User: The target is a HicB-like antitoxin of toxin-antitoxin system domain-containing protein from Secundilactobacillus.

Target sequence: MAQRLVYPAIFDPTVMINRVQITVPDVPGVKVMGTTNEQAAQKAAEAVGKELVKSNDELPVPSTPGELKTKPGQTVSFIVLDLDEYRK

Starting antibody Fv, numbered sequentially along each chain: VH: EVQLVESGGGLVQPGGSLRLSCAASGYIFSFYFINWVRQAPGKGLEWVGDIFPSGGSANYNQNFKDRFTISRDKSKNTAYLQMNSLRAEDTAVYYCARGNDINPGLNILGYWGQGTLVTVSS VL: DIQMTQSPSSLSASVGDRVTITCRASESIYGGYPNSYNWFQQKPGKAPKLLIYSASTLQSGVPSRFSGSGSGTDFTLTISSLQPEDFATYYCHQSSLNLAAFGQGTKVEIK

Here is the predicted structure of the unmutated complex.
């Protein structure tokens, strides 16, 4: 079975005009910027995957979306990845 | 506009093999799951499996995992269903479907192709 | 594996009637993975059309006479005032990251 992971993430269009920033609170060190939600989400998935394969530590337990604190203009959605793509 | 076009259906003998194609356009192919769903004549919908958007991993309905393989070619924006050891009960219309734009990781099947008919008969 | 059971298997109703179709999942999907409970309409010879996702969210372009509700293992599709174009078969569906299943379908016929 492929190791599919899901982490809730904060999408923030307010940081820079014509950009979307994504942070993933359960995976510290992941902060990416994209020109669309789709591009930013793809970059976030890559960043999460690369970060999680750096060590043998147990994988972070994902928060529920309601546990994430957001500011006005921010939304919560999901970053979905297949961890095995990054273990080569 | 989002479009999915299935092809490759036809008549095949029991024990034979067939590869179906799902050509996708109008969206970023590597960002969304592609699902295969089938419907035997006069019967309901049956989920066959899916393939992960950016990689190559697939999940299957356990009834099919030994005989069917889902794959994709990112350069052609196309997903495939390879069916082996076909049986009469595999006769069905086969659809490919993609999730809607709001929740790309949830496999909510908001966009469907027209389907392609596979007939398994002697 | 998750089993999705619809009730009834078929029904006949008149234009203007309120129609209710129910769906029961064999187990409640729990825990940290997002999931969606969905309803589809299918007319003969055509691909299914998504009506409702996430139990109660109406897909864009779907008339407001369609509504969904439910939680846990029990989910309902309601058509508040049946129209002639609503003659079709309806399927419930559950999807998550690793699982998907359809109910067996409910055929709605106009009396």
């Amino acid at each position: 079975m492929a190791q599919r992971l899901v982490y809730p993430a904060i999408f923030d269009p307010t940081v820079m005009i014509n950009r979307v920033q994504i942070t993933v609170p359960d995976v510290p060190g992941v902060k990416v910027m994209g020109t669309t939600n789709e591009q930013a989400a793809q970059k976030a998935a890559e960043a999460v995957g690369k970060e999680l394969v750096k060590s043998n530590d147990e994988l972070p337990v994902p928060s529920t979306p309601g546990e994430l604190k957001t500011k006005p203009g921010q939304t919560v959605s999901f970053i979905v990845l297949d961890l095995d793509e990054y273990r080569k | 506009e989002v479009q999915l076009v299935e092809s490759g259906g036809g008549l095949v003998q029991p024990g034979g093999s067939l590869r179906l194609s799902c050509a996708a356009s109008g969206y970023i192919f590597s960002f969304y799951f592609i699902n295969w769903v089938r419907q035997a004549p006069g019967k309901g919908l049956e989920w066959v499996g899916d393939i992960f958007p950016s990689g190559g991993s697939a999940n299957y309905n356990q009834n099919f995992k030994d005989r069917f393989t889902i794959s994709r070619d990112k350069s052609k924006n196309t997903a495939y269903l390879q069916m082996n050891s076909l049986r009469a009960e595999d006769t069905a219309v086969y659809y490919c479907a993609r999730g809607n734009d709001i929740n790309p990781g949830l496999n909510i099947l908001g966009y469907w192709g027209q389907g392609t008919l596979v007939t398994v008969s002697s | 594996d998750i089993q999705m059971t619809q009730s009834p298997s078929s029904l006949s109703a008149s234009v203007g009637d309120r129609v209710t179709i129910t769906c029961r999942a064999s187990e409640s999907i729990y825990g940290g993975y997002p999931n969606s409970y969905n309803w589809f309409q299918q007319k003969p010879g055509k691909a299914p059309k998504l009506l409702i996702y996430s139990a109660s969210t109406l897909q864009s372009g779907v008339p407001s006479r369609f509504s969904g509700s439910g939680s846990g293992t029990d989910f309902t599709l309601t058509i508040s005032s049946l129209q002639p174009e609503d003659f079709a078969t309806y399927y419930c569906h559950q999807s998550s990251l690793n699982l998907a299943a359809f109910g067996q379908g409910t055929k709605v016929e106009i009396k």

Model: All structures and binding effects here are model predictions, so experiments might show something different.

User: What does heavy-chain F31I/S57L do, in CDR-H1 and CDR-H2?

Model: The starting design has no reliable placement on the target, so neither old residue has assignable contacts. The mutant is predicted to bind worse. Its placement is also uncertain, leaving the cause unclear.

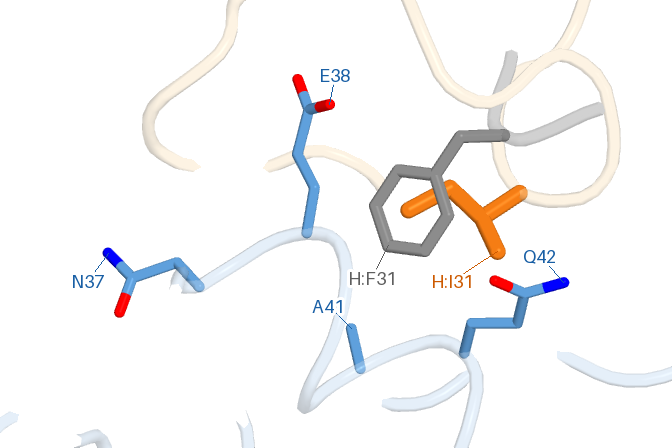
Heavy-chain F31I near target E38 and Q42, with the old side chain gray, the new one orange and target residues blue. Only one of the repeated predictions is pictured each time, with dashes for its possible hydrogen bonds; some don't hold up in repeat predictions, and the text doesn't count them.

User: What about heavy-chain Y32L with light-chain N98Y, in CDR-H1 and CDR-L3?

Model: Their original contacts are likewise unknown. Predicted binding is about the same, and neither new side chain touches the target consistently.

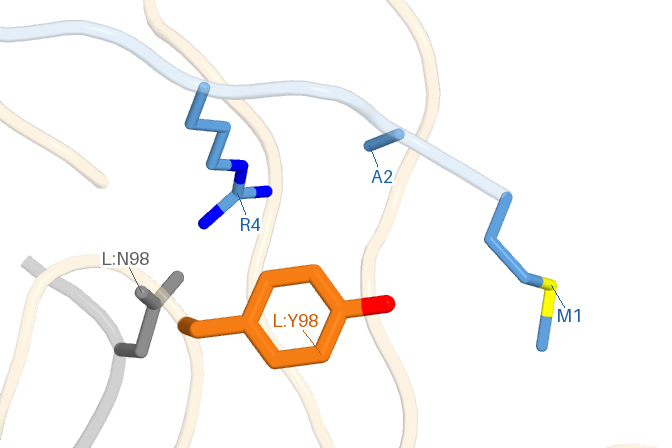
Light-chain N98Y with target M1, A2 and R4.

User: And heavy-chain D50I/F52H, both in CDR-H2?

Model: This design is predicted to bind worse. It loses a negative charge and a hydrophobic ring, but with no dependable pose before or after, neither loss can be blamed.

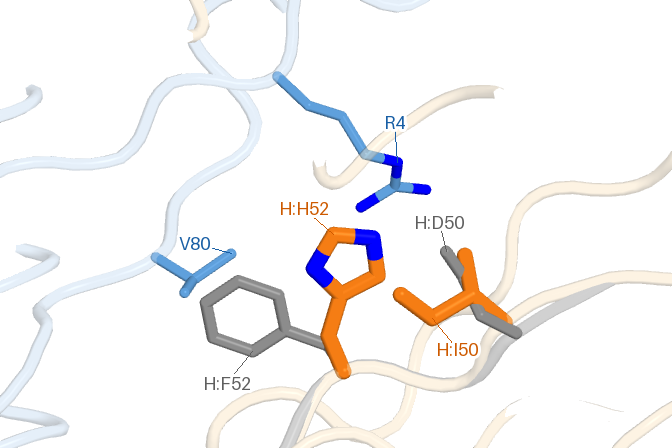
Heavy-chain D50I/F52H near target R4 and V80, with the old binder overlaid on the new pose.

User: How does heavy-chain F31K fare alone?

Model: The model predicts worse binding. The pose stays unresolved, though a flexible, charged lysine may suit this position less than a hydrophobic residue does.

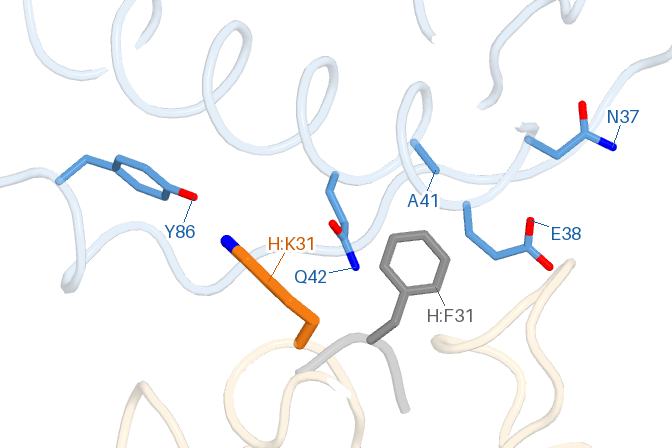
Heavy-chain F31K with target E38, Q42 and Y86.

User: What if heavy-chain Y32R/G55K adds positive charge to CDR-H1 and CDR-H2?

Model: Predicted binding hardly changes. Neither version settles on the target, so no charge pairing can be inferred.

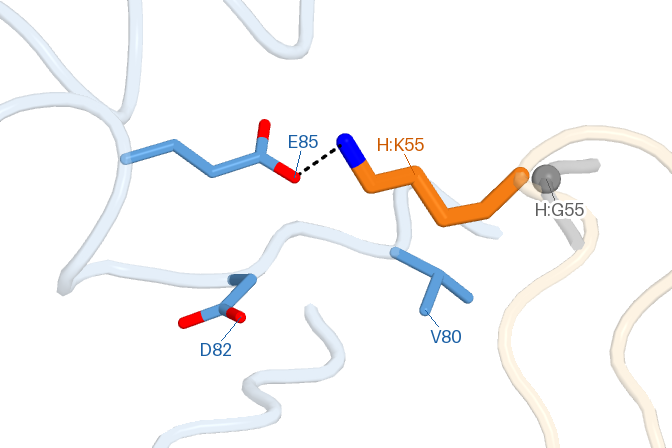
Heavy-chain G55K near target V80, D82 and E85, with the old binder overlaid on the new pose.

User: Does heavy-chain S54H, in CDR-H2, make a difference?

Model: It is predicted to bind about as well as the start, which remains the working design. Contacts are uncertain for both serine and histidine.

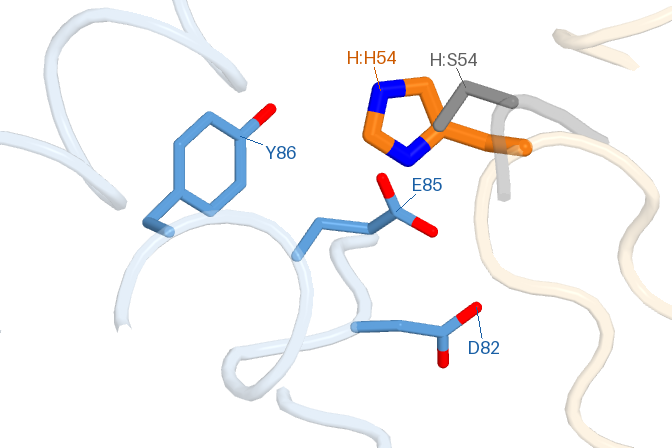
Heavy-chain S54H with target D82, E85 and Y86.

User: What happens with heavy-chain A58T/N100H, in CDR-H2 and CDR-H3?

Model: Neither old residue has known contacts. The pair is predicted to bind better and becomes the working design. A pose emerges in which heavy-chain T58 grazes target R4, while heavy-chain H100 has no consistent partner. Such sparse contacts do not explain the gain or show which mutation supplies it.

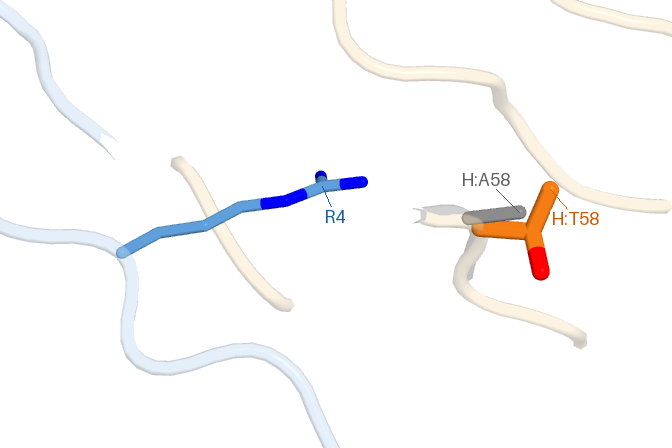
Heavy-chain A58T with target R4.

User: On that background, what about heavy-chain N59D with light-chain L97F?

Model: N59, in CDR-H2, brushes target M1 and R4. L97, in CDR-L3, makes a backbone hydrogen bond to target R4 and rests against R4, L5, V6 and V80. Predicted binding is worse, and the pose becomes unreliable. Phenylalanine may be too bulky for leucine's niche, though the aspartate could also be responsible.

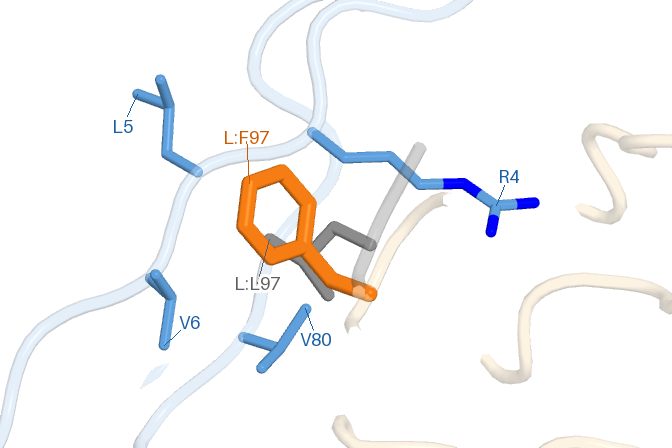
Light-chain L97F with target R4, L5, V6 and V80.

User: And heavy-chain T58Y/N103S?

Model: T58 lightly touches target R4, and N103, in CDR-H3, hydrogen-bonds to target S77. The design is predicted to bind worse and has no clear placement. The shorter serine might not reach S77, or the tyrosine might crowd CDR-H2.

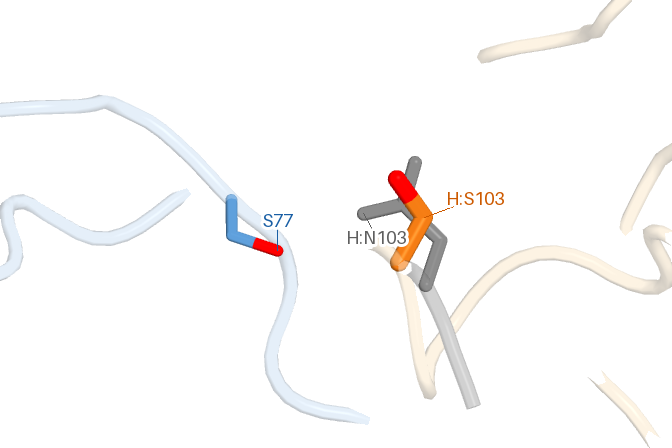
Heavy-chain N103S with target S77.

User: What does heavy-chain S54N do?

Model: The serine hydrogen-bonds to target E85, in a helix. With asparagine, the design is predicted to bind worse, and its pose is no longer trustworthy. Both residues can donate hydrogen bonds, so the short hydroxyl probably offers better geometry in this pose.

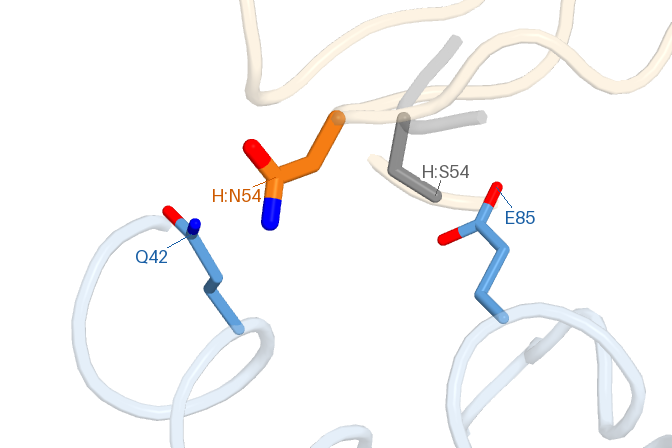
Heavy-chain S54N with target Q42 and E85.

User: How about heavy-chain D50Y with light-chain L97F?

Model: D50 forms a salt bridge with target R4, and L97 lies against target R4, L5, V6 and V80. Predicted binding is far worse, with no credible pose. Tyrosine cannot balance the arginine's charge, a plausible cost, but L97F may contribute too.

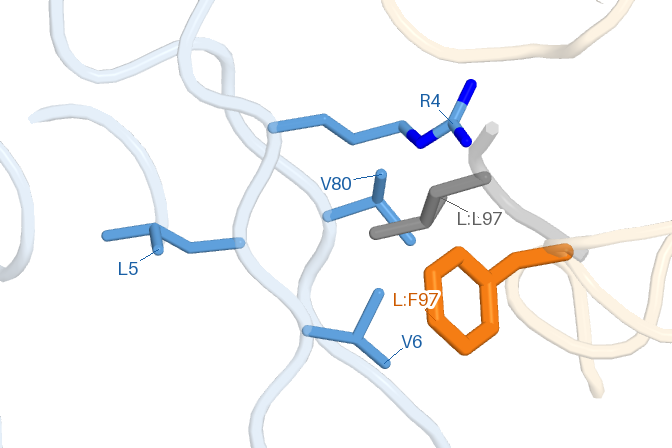
Light-chain L97F with target R4, L5, V6 and V80.

User: What comes of heavy-chain Y32F with light-chain Y33R?

Model: The heavy-chain tyrosine just reaches target E38, and the light-chain one, in CDR-L1, skims target V6. The pair is predicted to bind worse. The pose shifts, and neither replacement keeps a stable contact. Phenylalanine lacks a hydroxyl to offer E38, and arginine is a poor match for valine, so either could matter.

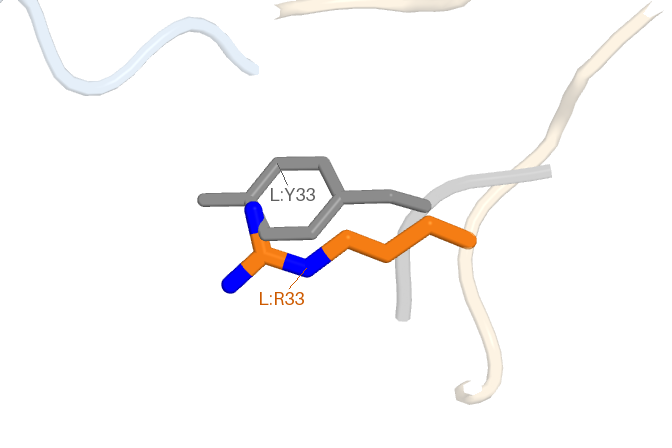
Light-chain Y33R, with the old binder overlaid on the new pose and no target residue close enough to draw.

User: And heavy-chain F31V/N59S?

Model: F31 leans on target E38, while N59 makes slight contact with target M1 and R4. This combination is predicted to bind better and becomes the working design. V31 sits against both E38 and Q42, and S59 hydrogen-bonds to R4. Heavy-chain I28 also gains packing and a backbone hydrogen bond with E38. Smaller side chains may let the loops seat closer, although the two mutations' effects cannot be separated.

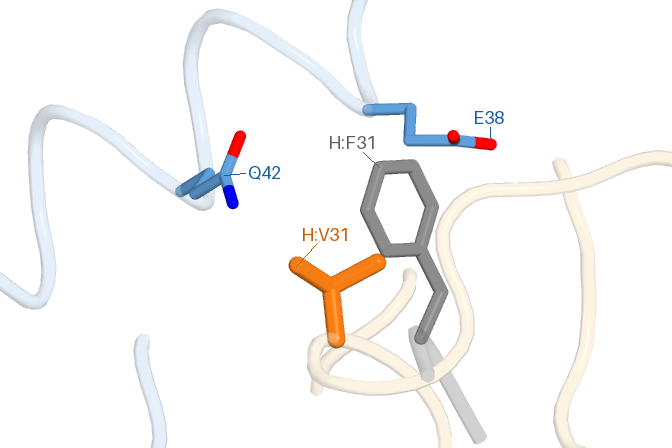
Heavy-chain F31V with target E38 and Q42.

User: What about heavy-chain I102L, in CDR-H3?

Model: The isoleucine has no persistent target contact. The model predicts better binding, so the mutation joins the working design. Leucine has no persistent contact either, so the interface offers no explanation. Moving the side chain's branch point might help the loop's shape.

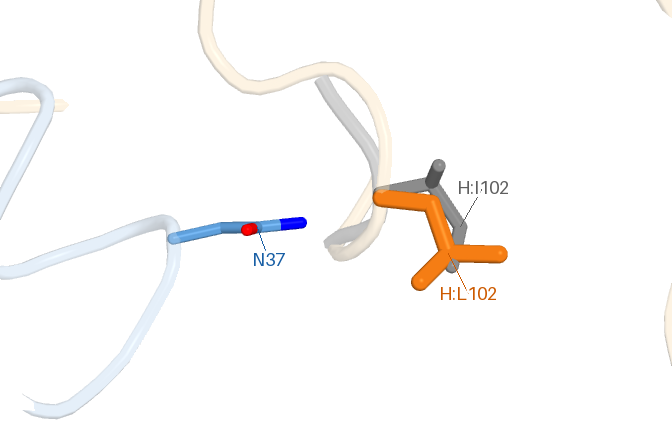
Heavy-chain I102L with target N37.

User: What does heavy-chain G105A do in the same loop?

Model: The glycine grazes target F78 and V80, on a strand. With alanine, the design is predicted to bind far worse. The methyl packs against both residues, and heavy-chain F52 gains contact with target L81, but heavy-chain G55, G56 and S57 lose their backbone hydrogen bonds to target D82. The methyl probably acts as a wedge, adding local packing while disturbing the wider fit.

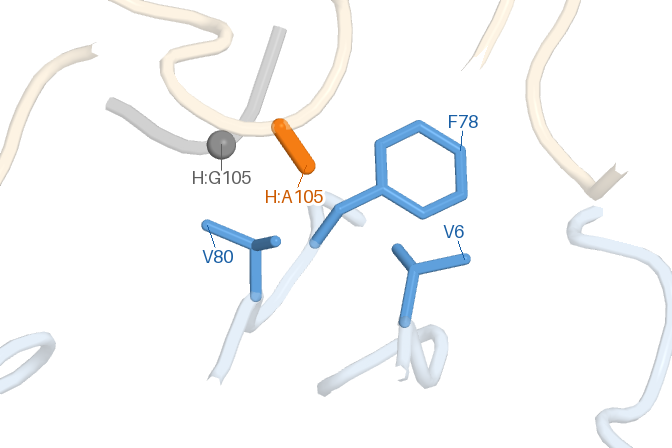
Heavy-chain G105A with target V6, F78 and V80.

User: And light-chain P34G, in CDR-L1?

Model: The proline rests on target F78. Predicted binding gets worse. Glycine only brushes target V6, although light-chain Y33 picks up contact with target P62. Losing the ring likely costs both hydrophobic packing and loop stiffness.

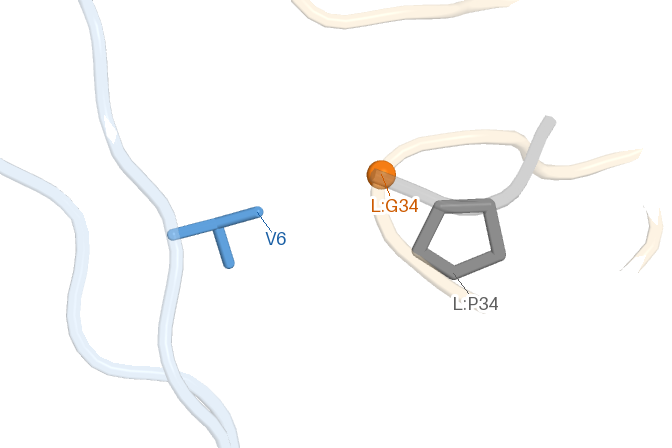
Light-chain P34G near target V6, with the old binder overlaid on the new pose.

User: What if heavy-chain G105A and light-chain P34G come together?

Model: Both original residues touch target F78, and G105 also skims V80. Together the mutations are predicted to bind far worse. A105 again presses on F78 and V80, and heavy-chain F52 reaches target L81, but G34 has no lasting contact and heavy-chain L106 loses F78. Removing the proline apparently does not relieve the alanine's crowding.

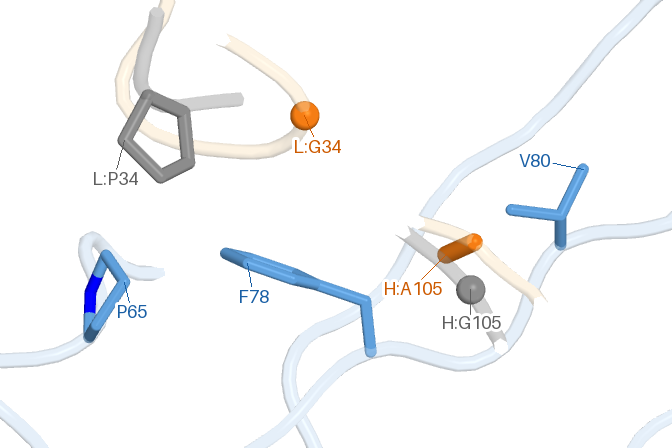
Heavy-chain G105A and light-chain P34G with target P65, F78 and V80.

User: Which design is best overall?

Model: It is the one with heavy-chain F31V/A58T/N59S/N100H/I102L and an unchanged light chain. It is predicted to bind far better than the start, with moderate confidence in the interface.

Its sequence: VH: EVQLVESGGGLVQPGGSLRLSCAASGYIFSVYFINWVRQAPGKGLEWVGDIFPSGGSTSYNQNFKDRFTISRDKSKNTAYLQMNSLRAEDTAVYYCARGHDLNPGLNILGYWGQGTLVTVSS VL: DIQMTQSPSSLSASVGDRVTITCRASESIYGGYPNSYNWFQQKPGKAPKLLIYSASTLQSGVPSRFSGSGSGTDFTLTISSLQPEDFATYYCHQSSLNLAAFGQGTKVEIK

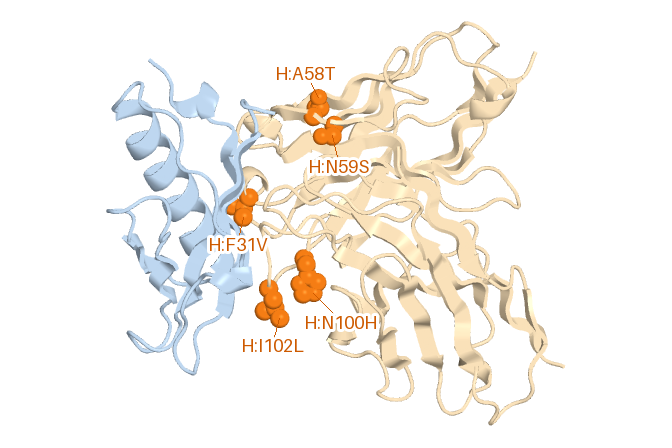
The whole final complex, with the target pale blue, the binder pale orange and side chains that differ from the start as orange spheres.

User: What does this target want from a binder?

Model: The predictions favor surrounding target R4 with an acid at heavy-chain 50, hydrogen-bonding serines at heavy-chain 57 and 59, and leucine at light-chain 97. Target V6, F78 and V80 form a hydrophobic patch, covered by heavy-chain F33, F52 and L106 and light-chain Y33, P34 and L97. Beside it, heavy-chain N103 hydrogen-bonds to target S77.

Target D82 takes backbone hydrogen bonds from heavy-chain G55, G56 and S57, while target E85 pairs with the heavy-chain S54 hydroxyl and framework K74. On the helix bearing target E38 and Q42, the favored arrangement combines packing from heavy-chain I28 and V31 with hydrogen bonds from heavy-chain S30 and Y32.

The predictions argue against replacing heavy-chain G105 even with alanine, putting asparagine at heavy-chain 54 or lysine at heavy-chain 31, and swapping light-chain P34 for glycine. Removing the heavy-chain D50 charge or enlarging light-chain L97 also looks unfavorable, though those mutations appear only in pairs.